The target was the head-tail connector protein from Burkholderia.

Target sequence: MRDERAGIVIDLTRAKLQCRVDGDEEDALIEGYIGAARIGVEKYLKRKLYDTPEALAAADDPSGLVVDDAHEHAMLLLIGEWYAHRESSGPATGELPHAVTWLISSDRFYTV

Starting minibinder sequence: SDAREKLLELLDIYLRIRRNPSPELEEAFRERLEELRREFPGDPGARAVLDWLEERYEEARRRREAREEAANN

In silico complex, binder last:
Amino acid sequence: MRDERAGIVIDLTRAKLQCRVDGDEEDALIEGYIGAARIGVEKYLKRKLYDTPEALAAADDPSGLVVDDAHEHAMLLLIGEWYAHRESSGPATGELPHAVTWLISSDRFYTV
Amino acid sequence: SDAREKLLELLDIYLRIRRNPSPELEEAFRERLEELRREFPGDPGARAVLDWLEERYEEARRRREAREEAANN
């Protein structure tokens, strides 16, 4: 269980706590936000995120990163914002918020 | 960078407020926000992030207050 979840930075329980969601009615929506947040951050960075140094080493990914607090904060910010505005906007629109990109830009891959 | 690390601390307080608001956390957020504004006056990137976070904090607070009003009716 824990090893199979090594690639899950934000699990459903944590995302629901962050959004102050009780009950299970919106689980599928929130799971979608969790996946989109990871993909959005990885796409911006042009790098894959790994939950632990052991997972990164096992993947043998030269551009991979171990998740740090900034990446986690970025994902929680995204999940929280999409949930708060779920009736009017979602993960598929526009650029990431400036605060998110500002926070993680130092880890961005800068090849031509 | 120095600004990035300090804004990360502020972001952590904001996320903690979103999970579980308290007067202590909200006071800490407002105080730290103003400290960082004074500390990085010539940094437009940091200022933009601070302004964005303030807007998010105020919107979240207004939404929470509206829910509490509805619950009291």

All structures and binding outcomes described here were computed predictions, not experimental measurements.

The first variant carried W52Y in the binder's third helix, where the tryptophan had rested against target residues L77, E81, P97 and A99. It was predicted to bind far more tightly than the starting design and became the reference, the design to build on and compare against. The tyrosine kept only the P97 and A99 contacts, while target E81 gained a hydrogen bond from binder Y14 and a salt bridge from binder R18. The smaller ring probably let these partners reach the carboxylate, outweighing the approach of the like-charged binder E59.

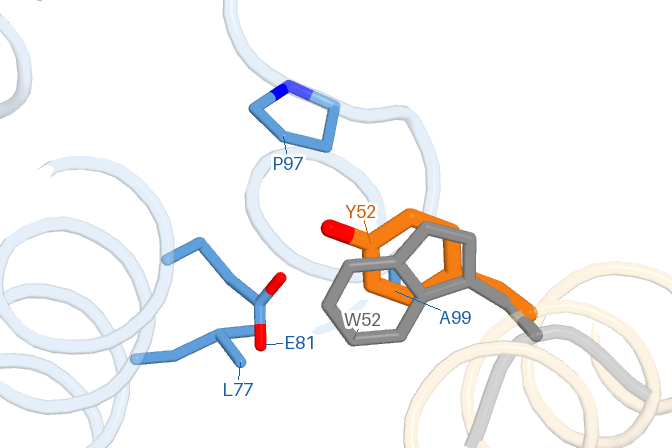
W52Y is shown with the old side chain in gray, the new one in orange, and target L77, E81, P97 and A99 in blue. Here and below, any dashes link polar atoms that lie close in one sampled model; the text follows the consensus of the predictions, so the two can differ.

One turn along, R56V replaced an arginine that lay against target E81 and formed a salt bridge with it. Introducing this mutation greatly lowered the predicted affinity. No reliable complex emerged, plausibly because a short, uncharged valine could not replace the ion pair.

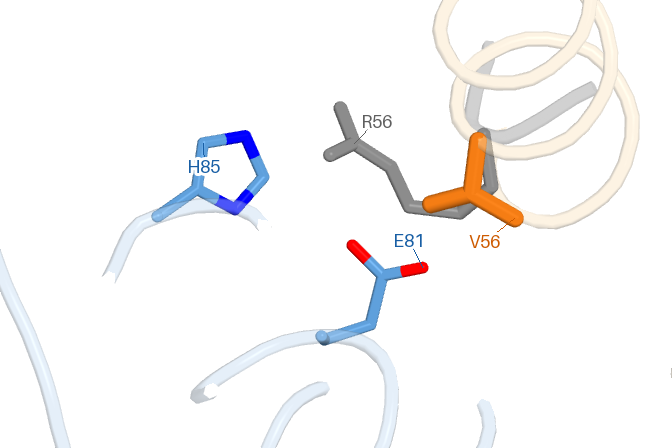
R56V is shown with target E81 and H85.

The mutation A48E, also in the third helix, changed an alanine that only grazed target H98. The variant was predicted to be better able to bind and became the reference. Glutamate lay against H98 and hydrogen-bonded to it, suggesting that its length and polarity recruited a partner that alanine could hardly reach.

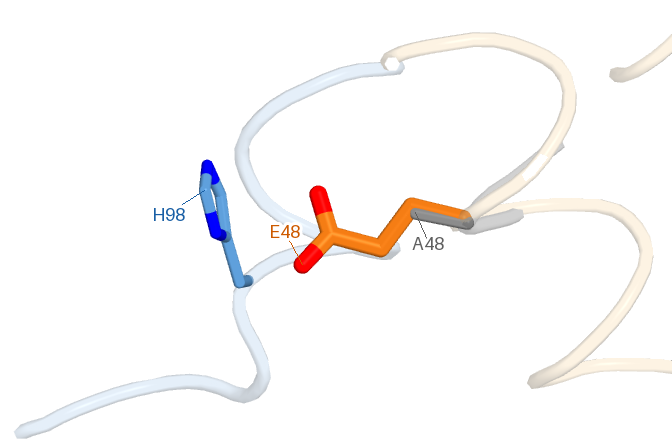
A48E is shown with target H98.

Another variant combined R4V, G45W, V49M and R63Y. Binder R4 had contacted target W102 and the L103 backbone, G45 had brushed W102, V49 had nestled against A99, W102 and L103, and R63 had hydrogen-bonded to H85 and the A84 backbone. Together, the mutations sharply reduced predicted binding, and the binder could not be placed with confidence. Lost hydrogen bonds or crowding near target W102 may have been responsible, but no single mutation could be blamed.

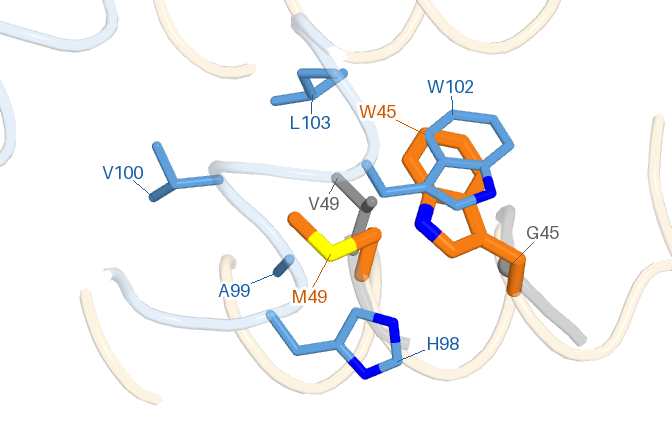
V49M and G45W are overlaid on the reference pose beside target H98, A99, V100, W102 and L103.

In the first helix, A3K, Y14R, L15Y and R19D were made together. Binder A3 had skimmed target W102, Y14 had engaged L77 and E81, L15 had sat among Q18, H73, L76 and L77, and R19 had contacted Q18 and R20. The computed verdict was a large loss. No dependable structure was obtained, so disrupted packing around target L77 remained just one possible cause.

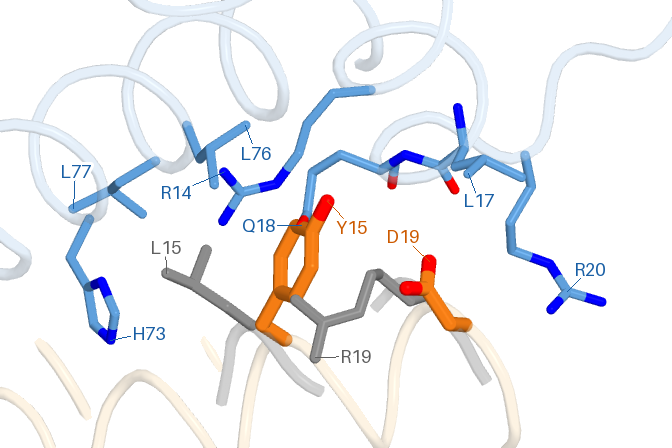
L15Y and R19D are overlaid on the reference pose beside target R14, L17, Q18, R20, H73, L76 and L77.

The next variant carried L8Y, N20S, A46G and E48D. Binder L8 had touched target A70 and L103, E48 had bonded to H98, and N20 and A46 had made glancing contact with R20 and W102, respectively. With these mutations, the binder was expected to bind far less tightly, and its placement was uncertain. The bulky tyrosine, shortened acid or helix-weakening glycine could each have contributed.

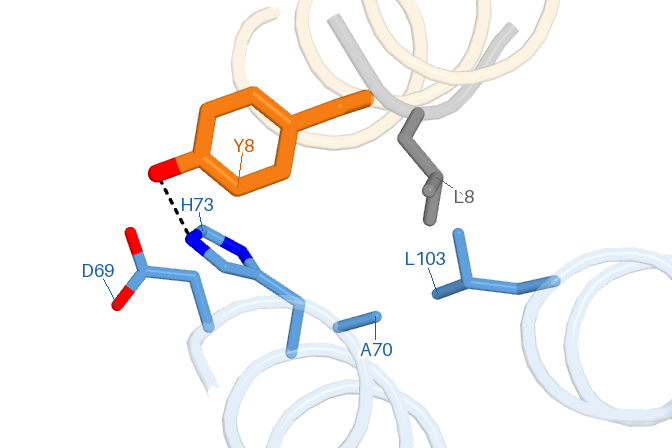
L8Y is shown with target D69, A70, H73 and L103.

The mutations R4Q, D12A, D43H and G45Q followed as a group. Binder R4 had contacted target W102 and the L103 backbone, D12 had hydrogen-bonded to H73, and G45 and loop residue D43 had scarcely reached W102. The variant was predicted to bind more tightly and became the reference. Binder Q4, H43 and Q45 all pressed against target W102, and Q4 hydrogen-bonded to its backbone and to S105. Surrounding the tryptophan probably outweighed the lost bond to target H73, although the individual contributions were not separated.

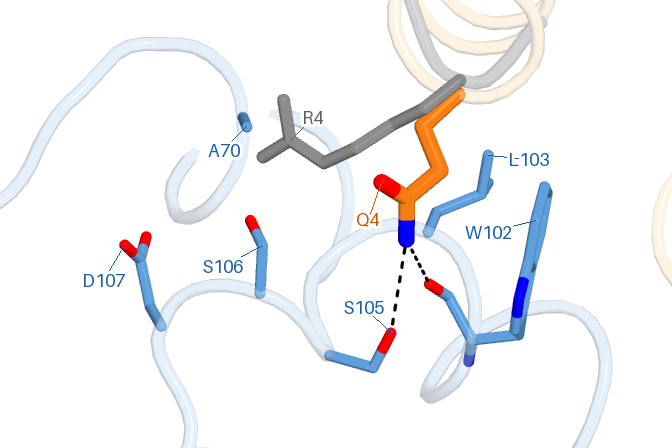
R4Q is shown with target A70, W102, L103, S105, S106 and D107.

R56V was then tried in this new background, again removing a salt bridge to target E81. Introducing it lowered the computed affinity. Valine still touched E81, but binder Y14 and R18 lost their bonds to that glutamate, and binder L15 left target L77. New contacts from binder R18 and Y52 did not compensate, suggesting that R56 supported a wider polar network.

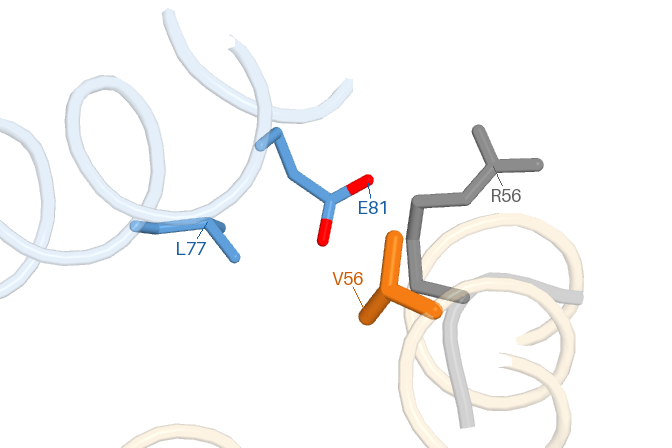
R56V is shown with target L77 and E81.

Near the end of the third helix, R67E reversed the charge of a residue with no lasting target contact. The variant was predicted to be about as able to bind as the reference and was not adopted. Glutamate found no regular partner either, consistent with a position outside the interface.

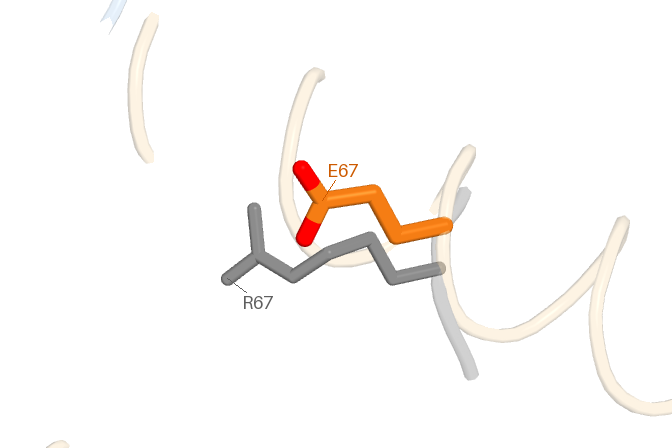
R67E is shown with no target residue near enough to draw.

The nearby mutation R64I replaced another arginine lacking a consistent target partner. In this binder, it reduced predicted binding. Isoleucine also made no stable contact, so the interface did not explain the decline.

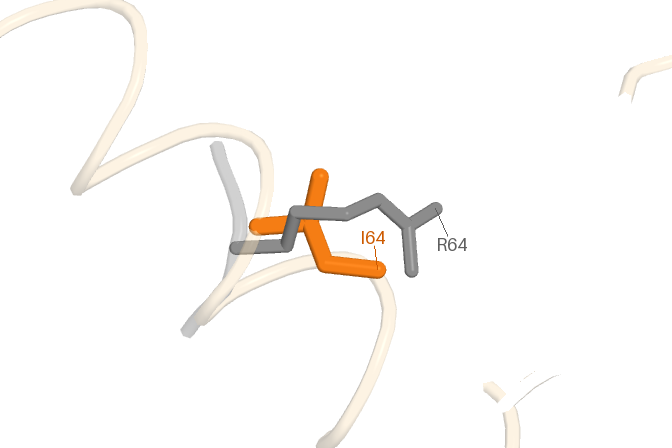
R64I is shown with no target residue within drawing range.

A further variant joined the reversions Q4R and H43D to Y14L and D51S. Binder Q4 and H43 had flanked target W102, Y14 had engaged L77 and E81, and D51 had made no persistent contact. The prediction was a large loss. Binder R4 bonded to the target L103 backbone in place of W102 and S105, D43 left W102, and L14 only brushed L77, with no bond to E81. Weakening both patches at once was the likely cause.

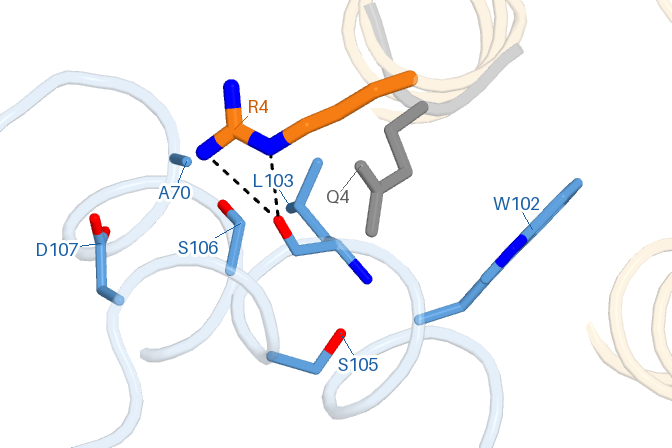
Q4R is shown with target A70, W102, L103, S105, S106 and D107.

V49A shortened a third-helix side chain seated against target A99, W102 and L103. With this mutation, the binder was expected to bind much less tightly. Alanine no longer reached L103, binder Y52 lost target V100, and binder Q4 lost its packing against W102 and its bond to S105. Despite new first-helix contacts, the valine's methyl groups seemed necessary to fill this hydrophobic site and position its neighbors.

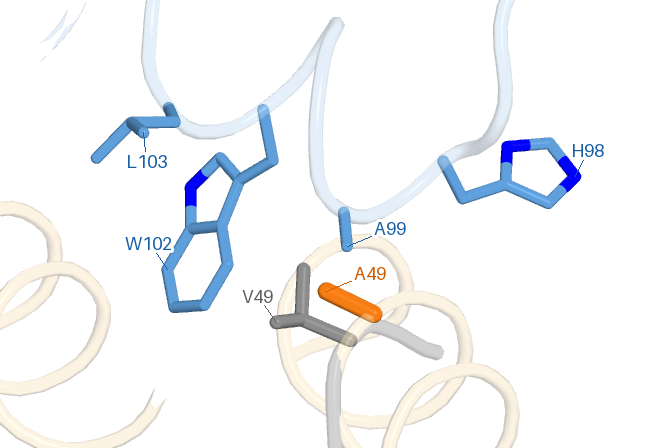
V49A is shown with target H98, A99, W102 and L103.

In the first helix, L7V trimmed a leucine that leaned on target W102. The variant was predicted to bind less tightly than the reference. Valine touched both W102 and L103, and binder A3 reached W102, but binder Y52 lost target V100. The shorter, branched side chain may have shifted the binder's seating, so that added contacts did not mean a better fit.

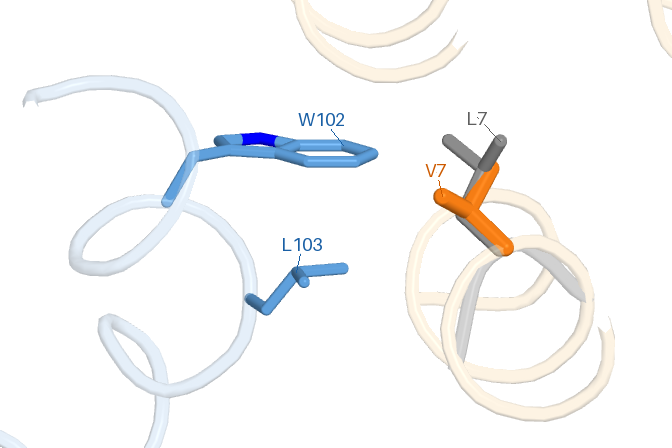
L7V is shown with target W102 and L103.

R18Y removed the first helix's salt bridge to target E81. Introducing the tyrosine lowered the modelled affinity. Its ring lay against target Q18 and G80 and it hydrogen-bonded to the G80 backbone, while binder R63 lost its bond to target A84. The new contacts were apparently worth less than the interactions surrendered.

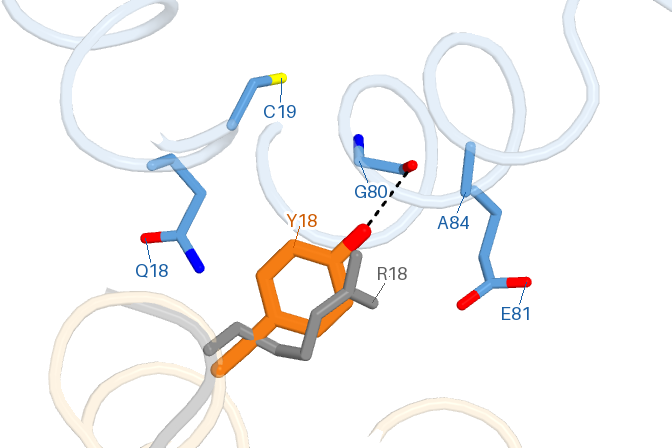
R18Y is shown with target Q18, C19, G80, E81 and A84.

L8N put a polar amide where a first-helix leucine had touched target A70 and L103. The variant was predicted to remain about as able to bind and was not retained. Asparagine kept A70 and exchanged the L103 contact for a hydrogen bond to target H73, seemingly an even trade.

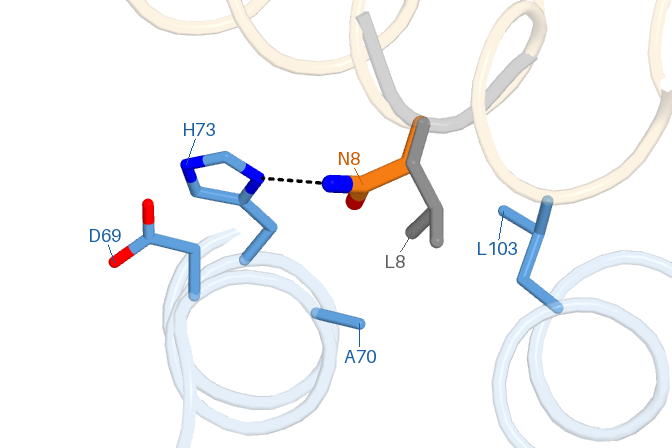
L8N is shown with target D69, A70, H73 and L103.

E48F replaced the glutamate that lay against and hydrogen-bonded to target H98. In this binder, it greatly reduced predicted binding, leaving no trustworthy model of the complex. Alanine had been tolerated here without that bond, so the ring's bulk was probably an additional problem.

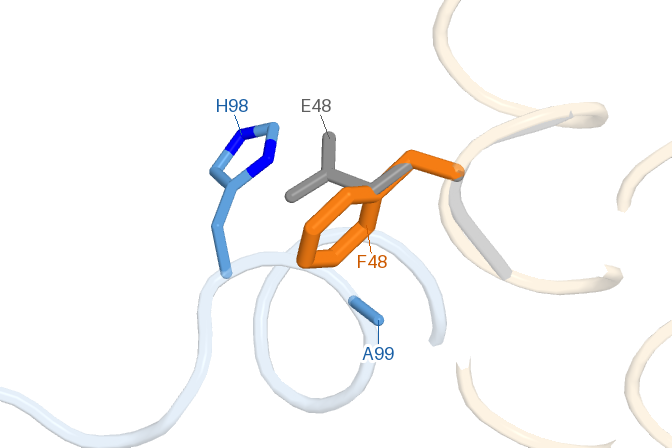
E48F is overlaid on the reference pose beside target H98 and A99.

At the end of the first helix, R19H changed a residue whose backbone hydrogen-bonded to target R20. The computed verdict was a loss. Histidine preserved that bond and added contact with target L17, so the contacts offered no clear explanation.

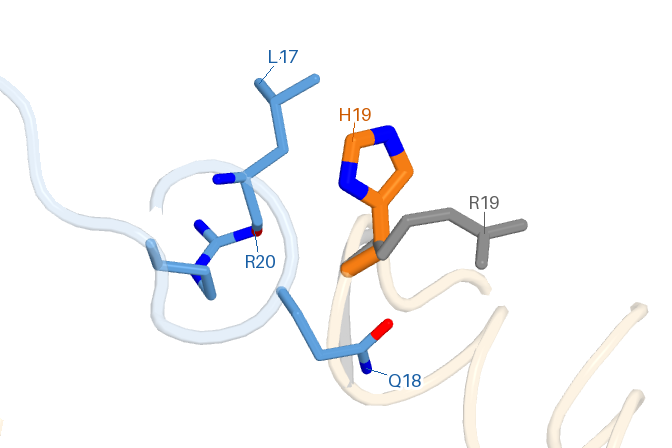
R19H is shown with target L17, Q18 and R20.

The best design overall carried R4Q, D12A, D43H, G45Q, A48E and W52Y. Its interface was modelled with confidence, and it was predicted to bind far better than the starting design.

Final sequence: SDAQEKLLELLAIYLRIRRNPSPELEEAFRERLEELRREFPGHPQAREVLDYLEERYEEARRRREAREEAANN

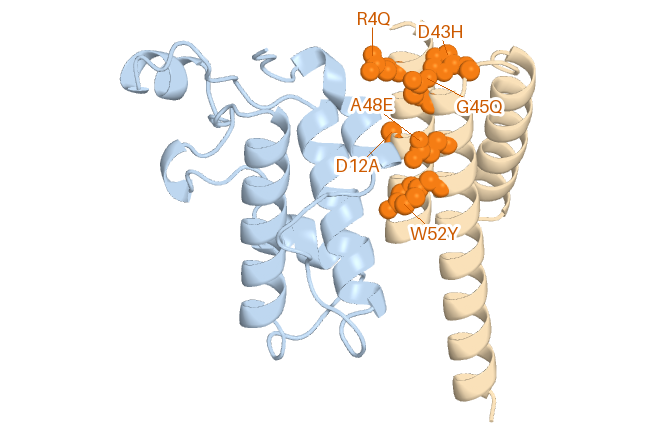
The final complex is shown with the target in pale blue, the binder in pale orange and the mutated side chains as orange spheres.

Taken together, the predictions favored a closely fitted hydrophobic center bordered by polar partners. Binder L11, Y14 and L15 covered target L77, while binder L7, V49 and Y52 fitted the target surface from P97 to L103. Leucine was preferred to valine at binder position 7, valine to alanine at 49, and tyrosine to tryptophan at 52. Target E81 was best served by arginines at 18 and 56, alongside the hydroxyl of binder Y14, and target H98 by glutamate at 48. Binder Q4, H43 and Q45 around target W102 were favored as a group, together with A12.

The predictions tolerated asparagine at binder position 8 and glutamate at 67. They disfavored removing either arginine paired with target E81, shrinking the side chains at 7 or 49, and placing a bulky ring at 48. They also favored keeping binder R19 and R64, for reasons the contacts did not reveal.